# Point mutations in a minibinder against RNA polymerase subunit epsilon

A glutamate on a β-strand is the most distinctive residue of this site on DNA-directed RNA polymerase subunit epsilon from Lactobacillales. It hydrogen-bonds to the backbone of an 81-residue minibinder where a loop runs into the binder's second helix. That helix lies across the target's strands, while the binder's third helix meets a phenylalanine and a tyrosine on a target helix. All structures and binding effects described here come from computation, not measurement.

Target sequence: MIYKVYYQETKERNPQRETTQSLYLEAETEVAARTLVEDNTDHNIEFIEPLEGNFLDYEQKNPEYHLTEFNK

Starting binder sequence: SLRRELRRRIREAERLIEELERLPEEPGSIGERRLLINYIEELIEEIRRGEYSPEEAISYLKNLIRDAKNAIARIEAVMAQ

Modelled complex:
């Protein structure tokens, strides 16, 4: 399952809106996706959602789309 | 007239919250929508507490209004496919 993760770098405070970023990763469950990000980064996770169907297709049409990969 | 522009921007942002809340909740559409609502609500509260000059407040509102409009258009376009 592909997950979209919205996050902030932990030391960014102001403005919070402008520091929110997203990444895409493959994991078996949302819990696994969260664990991968928490174990490999210092990100402050704001939200995680599965990405599938037309919304996944839309995201993949962006030439900058890529899966984040951790070496675990 | 900065005060009048500020009030107009707050009202526009509040209308965009209502539009965001009415969008269907499909996977892939939920996160940006919920985060934008939270950011706009927090900004409005900060403005009402006096945390920003009118010029700063207007600038921050314009950025969030632009982002909310873009998100609504994107979500609607994907759902219409």
């Amino acid at each position: 399952m592909i997950y979209k993760v919205y996050y902030q770098e932990t030391k960014e405070r102001n403005p919070q809106r402008e520091t929110t970023q997203s990444l895409y990763l493959e994991a078996e469950t949302e819990v696994a996706a969260r664990t991968l990000v928490e174990d490999n980064t210092d990100h402050n996770i704001e939200f995680i959602e599965p990405l599938e169907g037309n919304f996944l297709d839309y995201e993949q049409k962006n030439p900058e789309y890529h899966l984040t990969e951790f070496n675990k | 007239s900065l005060r009048r522009e500020l009030r107009r921007r707050i009202r526009e942002a509040e209308r965009l919250i209502e539009e965001l809340e009415r969008l269907p909740e499909e996977p892939g559409s939920i996160g940006e929508r919920r985060l934008l609502i939270n950011y706009i609500e927090e900004l409005i509260e900060e403005i009402r507490r006096g945390e920003y000059s009118p010029e700063e407040a207007i600038s921050y509102l314009k950025n969030l209004i632009r982002d909310a409009k873009n998100a609504i258009a994107r979500i609607e376009a994907v759902m219409a496919q």

Each round makes a mutation in the parent sequence, meaning the best design up to that point, and is judged against that parent.

Round 1. Against the target, the Arg74Val variant is predicted to perform far worse than the parent sequence. Arg74, in the binder's third helix, rests against target Tyr58, whereas the valine variant cannot be placed on the target with confidence. Arginine has a long aliphatic stem that can lie along an aromatic ring. Valine is probably too short to do so, and its β-branched shape is also less suited to a helix. Arg74 is retained.

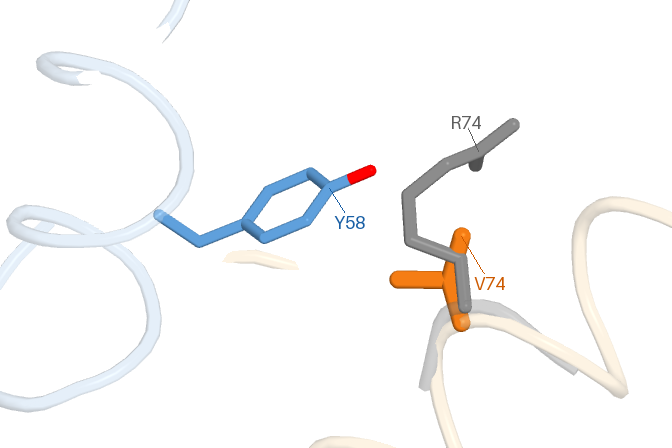
Arg74Val laid onto the parent's pose near target Tyr58, with the old side chain in gray, the new one in orange and the target in blue. Dashes in these pictures mark polar contacts in a single prediction; only those that persist from model to model count as bonds in the text.

Round 2. Consider Ile30Val, which is predicted to help binding. Near the start of the binder's second helix, both residues pack against target Phe47 and hydrogen-bond through the backbone to target Glu49. The differences appear in the preceding binder loop, where Glu26 now meets target Phe55 and Pro27 meets target Glu52. A side chain shorter by one carbon may let this loop settle closer while preserving the hydrophobic contact. Ile30Val is carried forward.

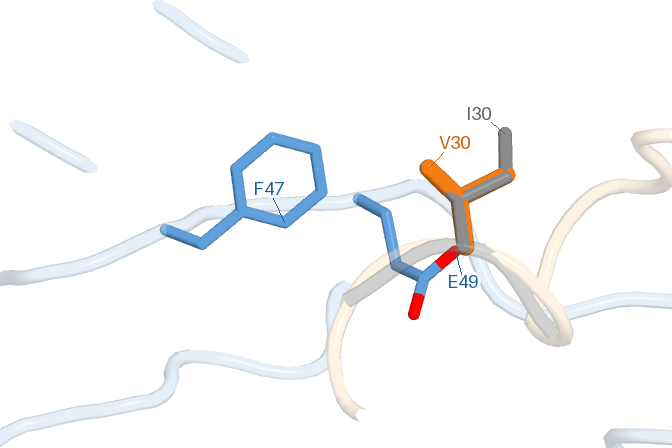
Ile30Val beside target Phe47 and Glu49.

Round 3. For Leu35Tyr, the computed verdict is strongly detrimental. Leu35, in the binder's second helix, lies against target Tyr6 and Glu46. Tyrosine keeps the Tyr6 contact but exchanges Glu46 for target Thr20, and binder Pro27 loses touch with target Glu52. The larger, rigid ring may fit poorly against the strands and shift the binder enough to disturb its loop. The mutation is discarded.

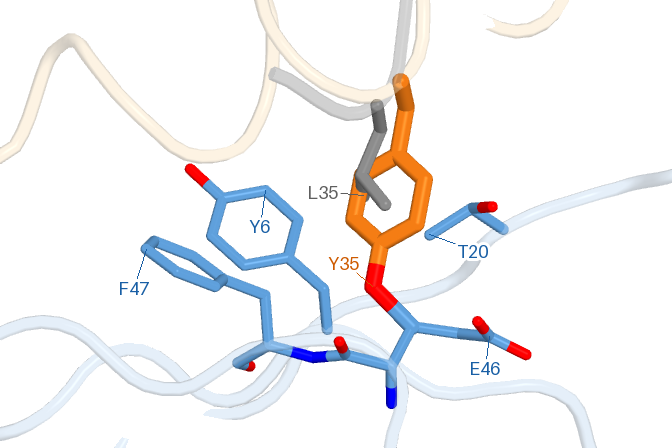
Leu35Tyr among target Tyr6, Thr20, Glu46 and Phe47.

Round 4. The Val30Phe variant is expected to bind far less well than the parent sequence. Binder Val30 touches target Phe47 while its backbone bonds to target Glu49, and with phenylalanine no reliable binding mode emerges. Although aromatic rings often pair well, the order of valine, then isoleucine, then phenylalanine suggests that space is limited here. Val30 stays.

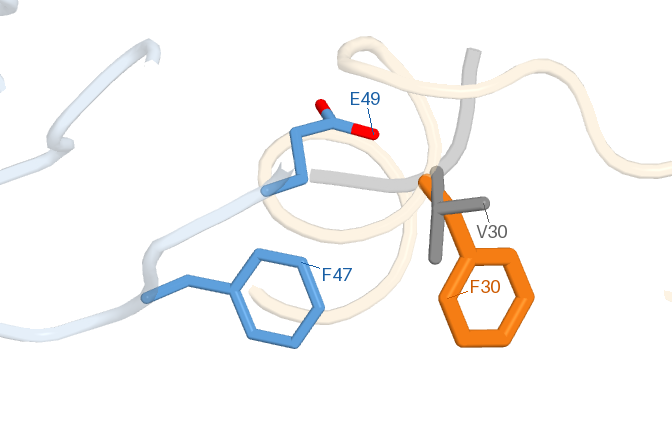
Val30Phe superimposed on the parent's pose, with target Phe47 and Glu49.

Round 5. The next mutation, Gly31Gln, is predicted to hurt binding severely. Gly31 sits in the first turn of the binder's second helix and makes a backbone hydrogen bond to target Glu49. Such a turn exposes amide groups that suit a carboxylate, and glycine allows a very close approach. The variant's position on the target is uncertain, plausibly because a side chain obstructs that approach. Gly31 is kept.

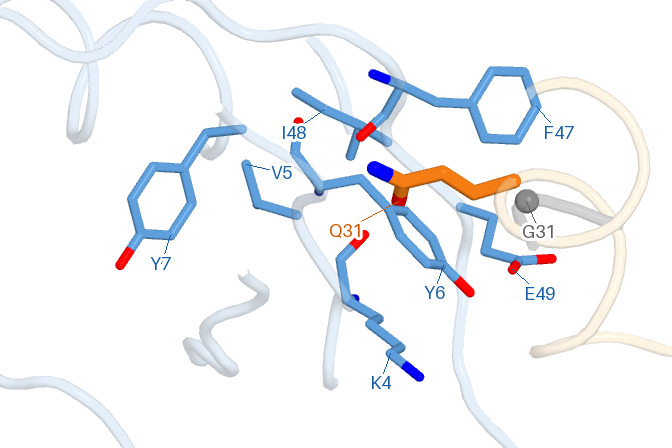
Gly31Gln laid onto the parent's pose, with target residues including Tyr6, Phe47, Ile48 and Glu49.

Round 6. The modelled effect of Met79Tyr is highly unfavorable. Met79, near the end of the binder's third helix, packs against target Phe55, and the variant yields no dependable complex. Flexible methionine can mold itself to a ring that binder Ile75 and Val78 also contact. A stiff tyrosine with a polar hydroxyl may be unable to share that space. The parent sequence is unchanged.

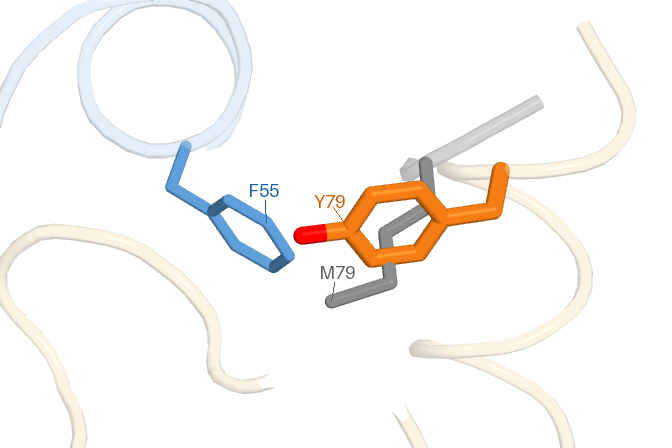
Met79Tyr overlaid on the parent's pose beside target Phe55.

Round 7. Against the target, the Gly31Arg variant falls far below the parent sequence in predicted performance. The parent bonds to target Glu49 through the backbone at this position, but the variant has no well-defined placement. Arginine could in principle pair with that glutamate, so the result suggests that lack of room outweighs any charge attraction. The mutation is not adopted.

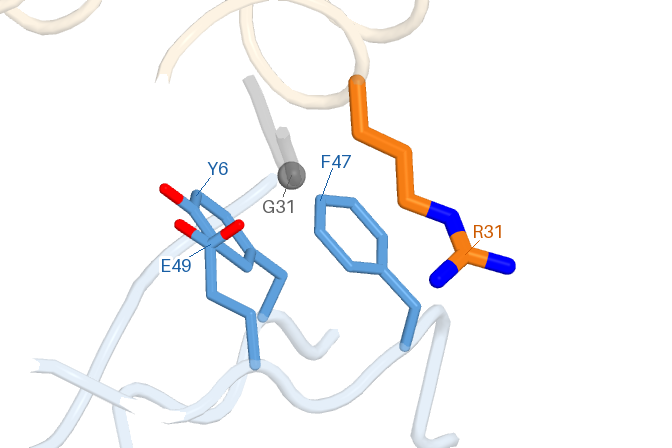
Gly31Arg with target Tyr6, Phe47 and Glu49.

Round 8. Turning to Gly28Trp, the prediction is that it greatly weakens binding. Gly28, in the loop before the binder's second helix, uses its backbone to hydrogen-bond to target Glu49 and to the backbone of target Pro50. With tryptophan, no trustworthy arrangement is found. Glycine permits backbone angles that other residues disfavor, so the mutation may distort the loop, or the indole may simply be too bulky. Gly28 remains.

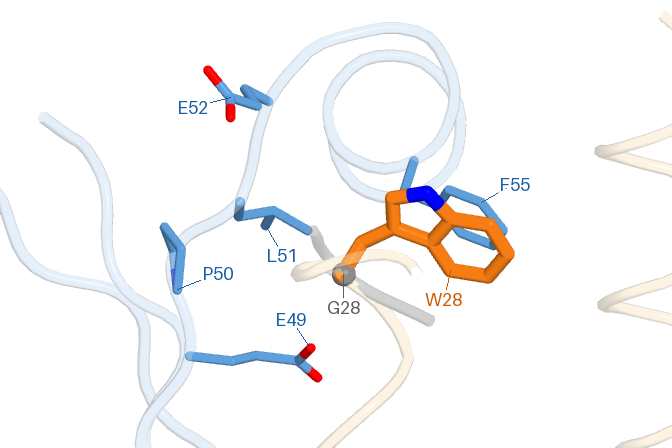
Gly28Trp laid onto the parent's pose, with target Glu49, Pro50, Leu51, Glu52 and Phe55.

Round 9. For Leu35Ile, the computed verdict is beneficial. Isoleucine keeps leucine's contacts with target Tyr6 and Glu46 and adds target Phe47. Along the same binder helix, Glu32 gains a salt bridge to target Arg17, and Leu36 packs against that arginine. Binder Tyr39 gains contact with target Pro15 but loses its hydrogen bond to target Thr20. Moving the branch nearer the backbone, at the same size and hydrophobicity, appears to seat the helix better. Leu35Ile joins Ile30Val in the parent sequence.

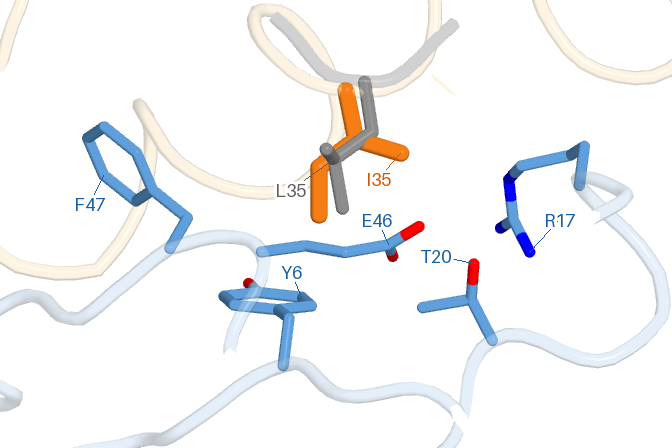
Leu35Ile among target Tyr6, Arg17, Thr20, Glu46 and Phe47.

Round 10. The Arg74Met variant is predicted to perform about on par with the parent sequence. Methionine lies against target Tyr58, as arginine does. Taken with the valine result, this suggests that binder position 74 depends on a long, flexible side chain and has little need of positive charge. With no clear gain, Arg74 is retained.

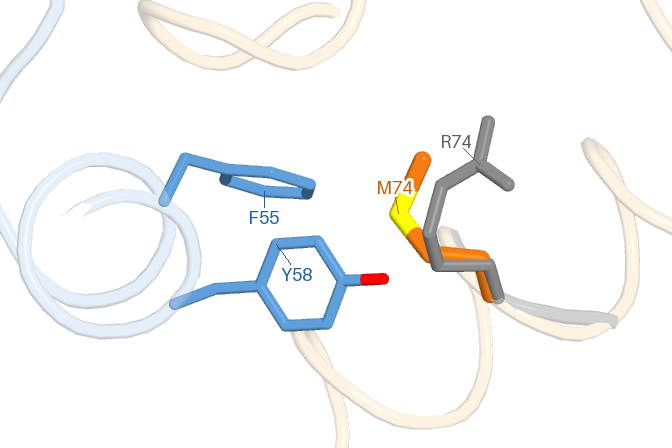
Arg74Met beside target Phe55 and Tyr58.

Round 11. Consider Gln81Tyr, which is expected to hurt binding. Gln81, the binder's last residue, only grazes target Asn54 and Lys61, and tyrosine keeps just the marginal contact with Asn54. Such faint contacts do not readily explain the decline. The mutation is dropped.

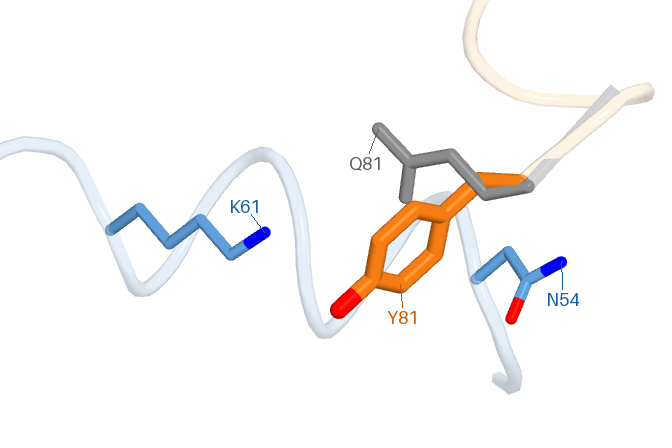
Gln81Tyr near target Asn54 and Lys61.

Round 12. The modelled effect of Gly31Lys is strongly detrimental. In place of a complex with the binder's Gly31 backbone bonded to target Glu49, there is again no convincing binding mode. Glutamine, arginine and lysine all fare badly, which points to crowding whether the side chain is neutral or positive. All are long, however, and small replacements are untested. The glycine stays.

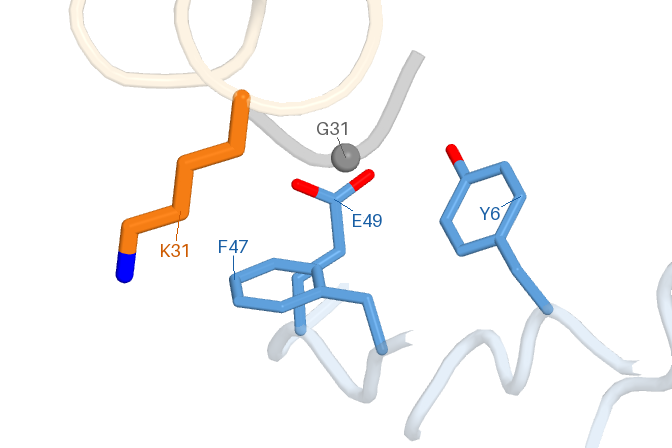
Gly31Lys with target Tyr6, Phe47 and Glu49.

Round 13. Against the target, the Arg34Asn variant is computed to perform far worse than the parent sequence. Arg34, in the binder's second helix, packs against target Phe47, which asparagine scarcely reaches. The binder loop also loosens: Glu26 leaves target Phe55, Pro27 leaves target Glu52, and Gly28 loses its backbone bond to target Pro50. New contacts from binder Ile35 and Tyr39 to target Thr20 do not compensate. The long arginine may brace the helix in an orientation that keeps the loop engaged, and it is kept.

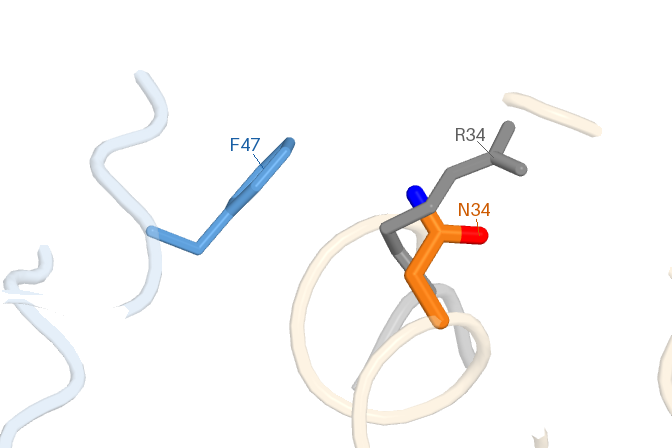
Arg34Asn beside target Phe47.

Round 14. Next comes Glu32Val, which is predicted to impair binding greatly. Glu32, early in the binder's second helix, makes a backbone hydrogen bond to target Tyr6 and a salt bridge to target Arg17. The variant cannot be positioned reliably. Valine has no charge to offer the arginine, and its branching may also disturb the helical backbone, but this round cannot separate those effects. Glu32 is retained.

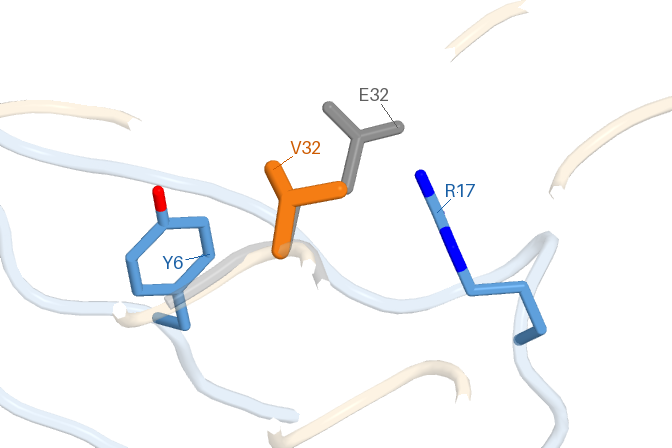
Glu32Val superimposed on the parent's pose, with target Tyr6 and Arg17.

Round 15. For Tyr60Arg, the computed verdict is favorable. Tyr60, in the binder's third helix, has no persistent contact with the target, and arginine only brushes target Gln16. Meanwhile, binder Ile35 loses its contact with target Glu46. These changes do not account for the improvement, although arginine may suit a helical position at the edge of the interface better than tyrosine does. Tyr60Arg is carried forward.

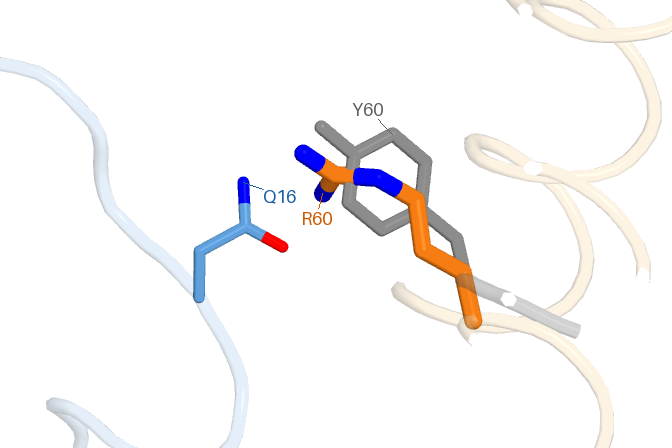
Tyr60Arg near target Gln16.

Round 16. The Ile35Gln variant is expected to bind far less well than the parent sequence. Binder Ile35 rests on target Tyr6, and with glutamine the arrangement of the complex becomes uncertain. A polar amide is costly to bury without hydrogen-bond partners, so the position probably calls for a nonpolar side chain as well as a compact one. Ile35 stays.

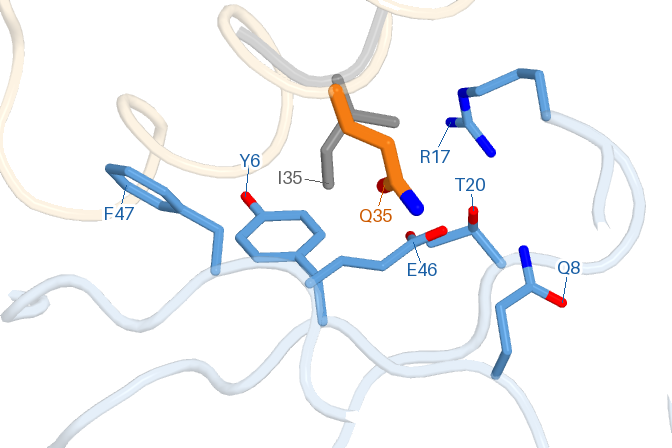
Ile35Gln laid onto the parent's pose, with target Tyr6, Gln8, Arg17, Thr20, Glu46 and Phe47.

The best design overall is Ile30Val + Leu35Ile + Tyr60Arg. It is predicted to perform far better than the starting binder, and its interface is modelled with confidence.

Final binder sequence: SLRRELRRRIREAERLIEELERLPEEPGSVGERRILINYIEELIEEIRRGEYSPEEAISRLKNLIRDAKNAIARIEAVMAQ

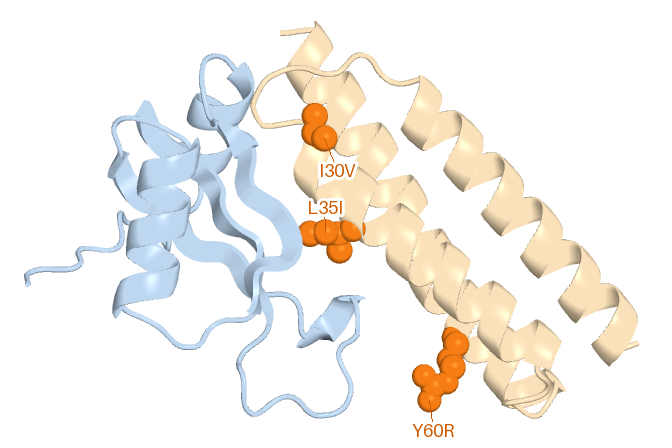
The whole final complex, with the target in pale blue, the binder in pale orange and the side chains that differ from the start as orange spheres.

The predictions favor a binder that brings the backbone of residues 28 to 31 close to target Glu49, with Gly28 also bonded to the backbone of target Pro50. Glycine is preferred at binder positions 28 and 31 over the large replacements tried, and a small hydrophobic valine at position 30 best suits target Phe47. Further along the second helix, they favor an acidic residue at 32 for target Arg17, a long side chain at 34 to reach target Phe47, and a compact aliphatic residue at 35, preferably isoleucine, against target Tyr6. In the final model, binder Tyr39 also hydrogen-bonds to target Gln8 and Glu46, though no mutation tests its contribution.

On the binder's third helix, the predictions favor a long side chain at 74, either arginine or methionine, against target Tyr58. They also favor flexible methionine at 79, which covers target Phe55 together with the binder's untested Ile75 and Val78. At the binder's margins, arginine is preferred to tyrosine at 60 and glutamine to tyrosine at 81, for reasons the contacts leave unclear. The changes predicted to cost most, and so the ones to avoid, are large side chains in place of the interface glycines, aromatic rings at 30, 35 or 79, a polar amide at 35, valine in place of the acid at 32, and short side chains at 34 or 74.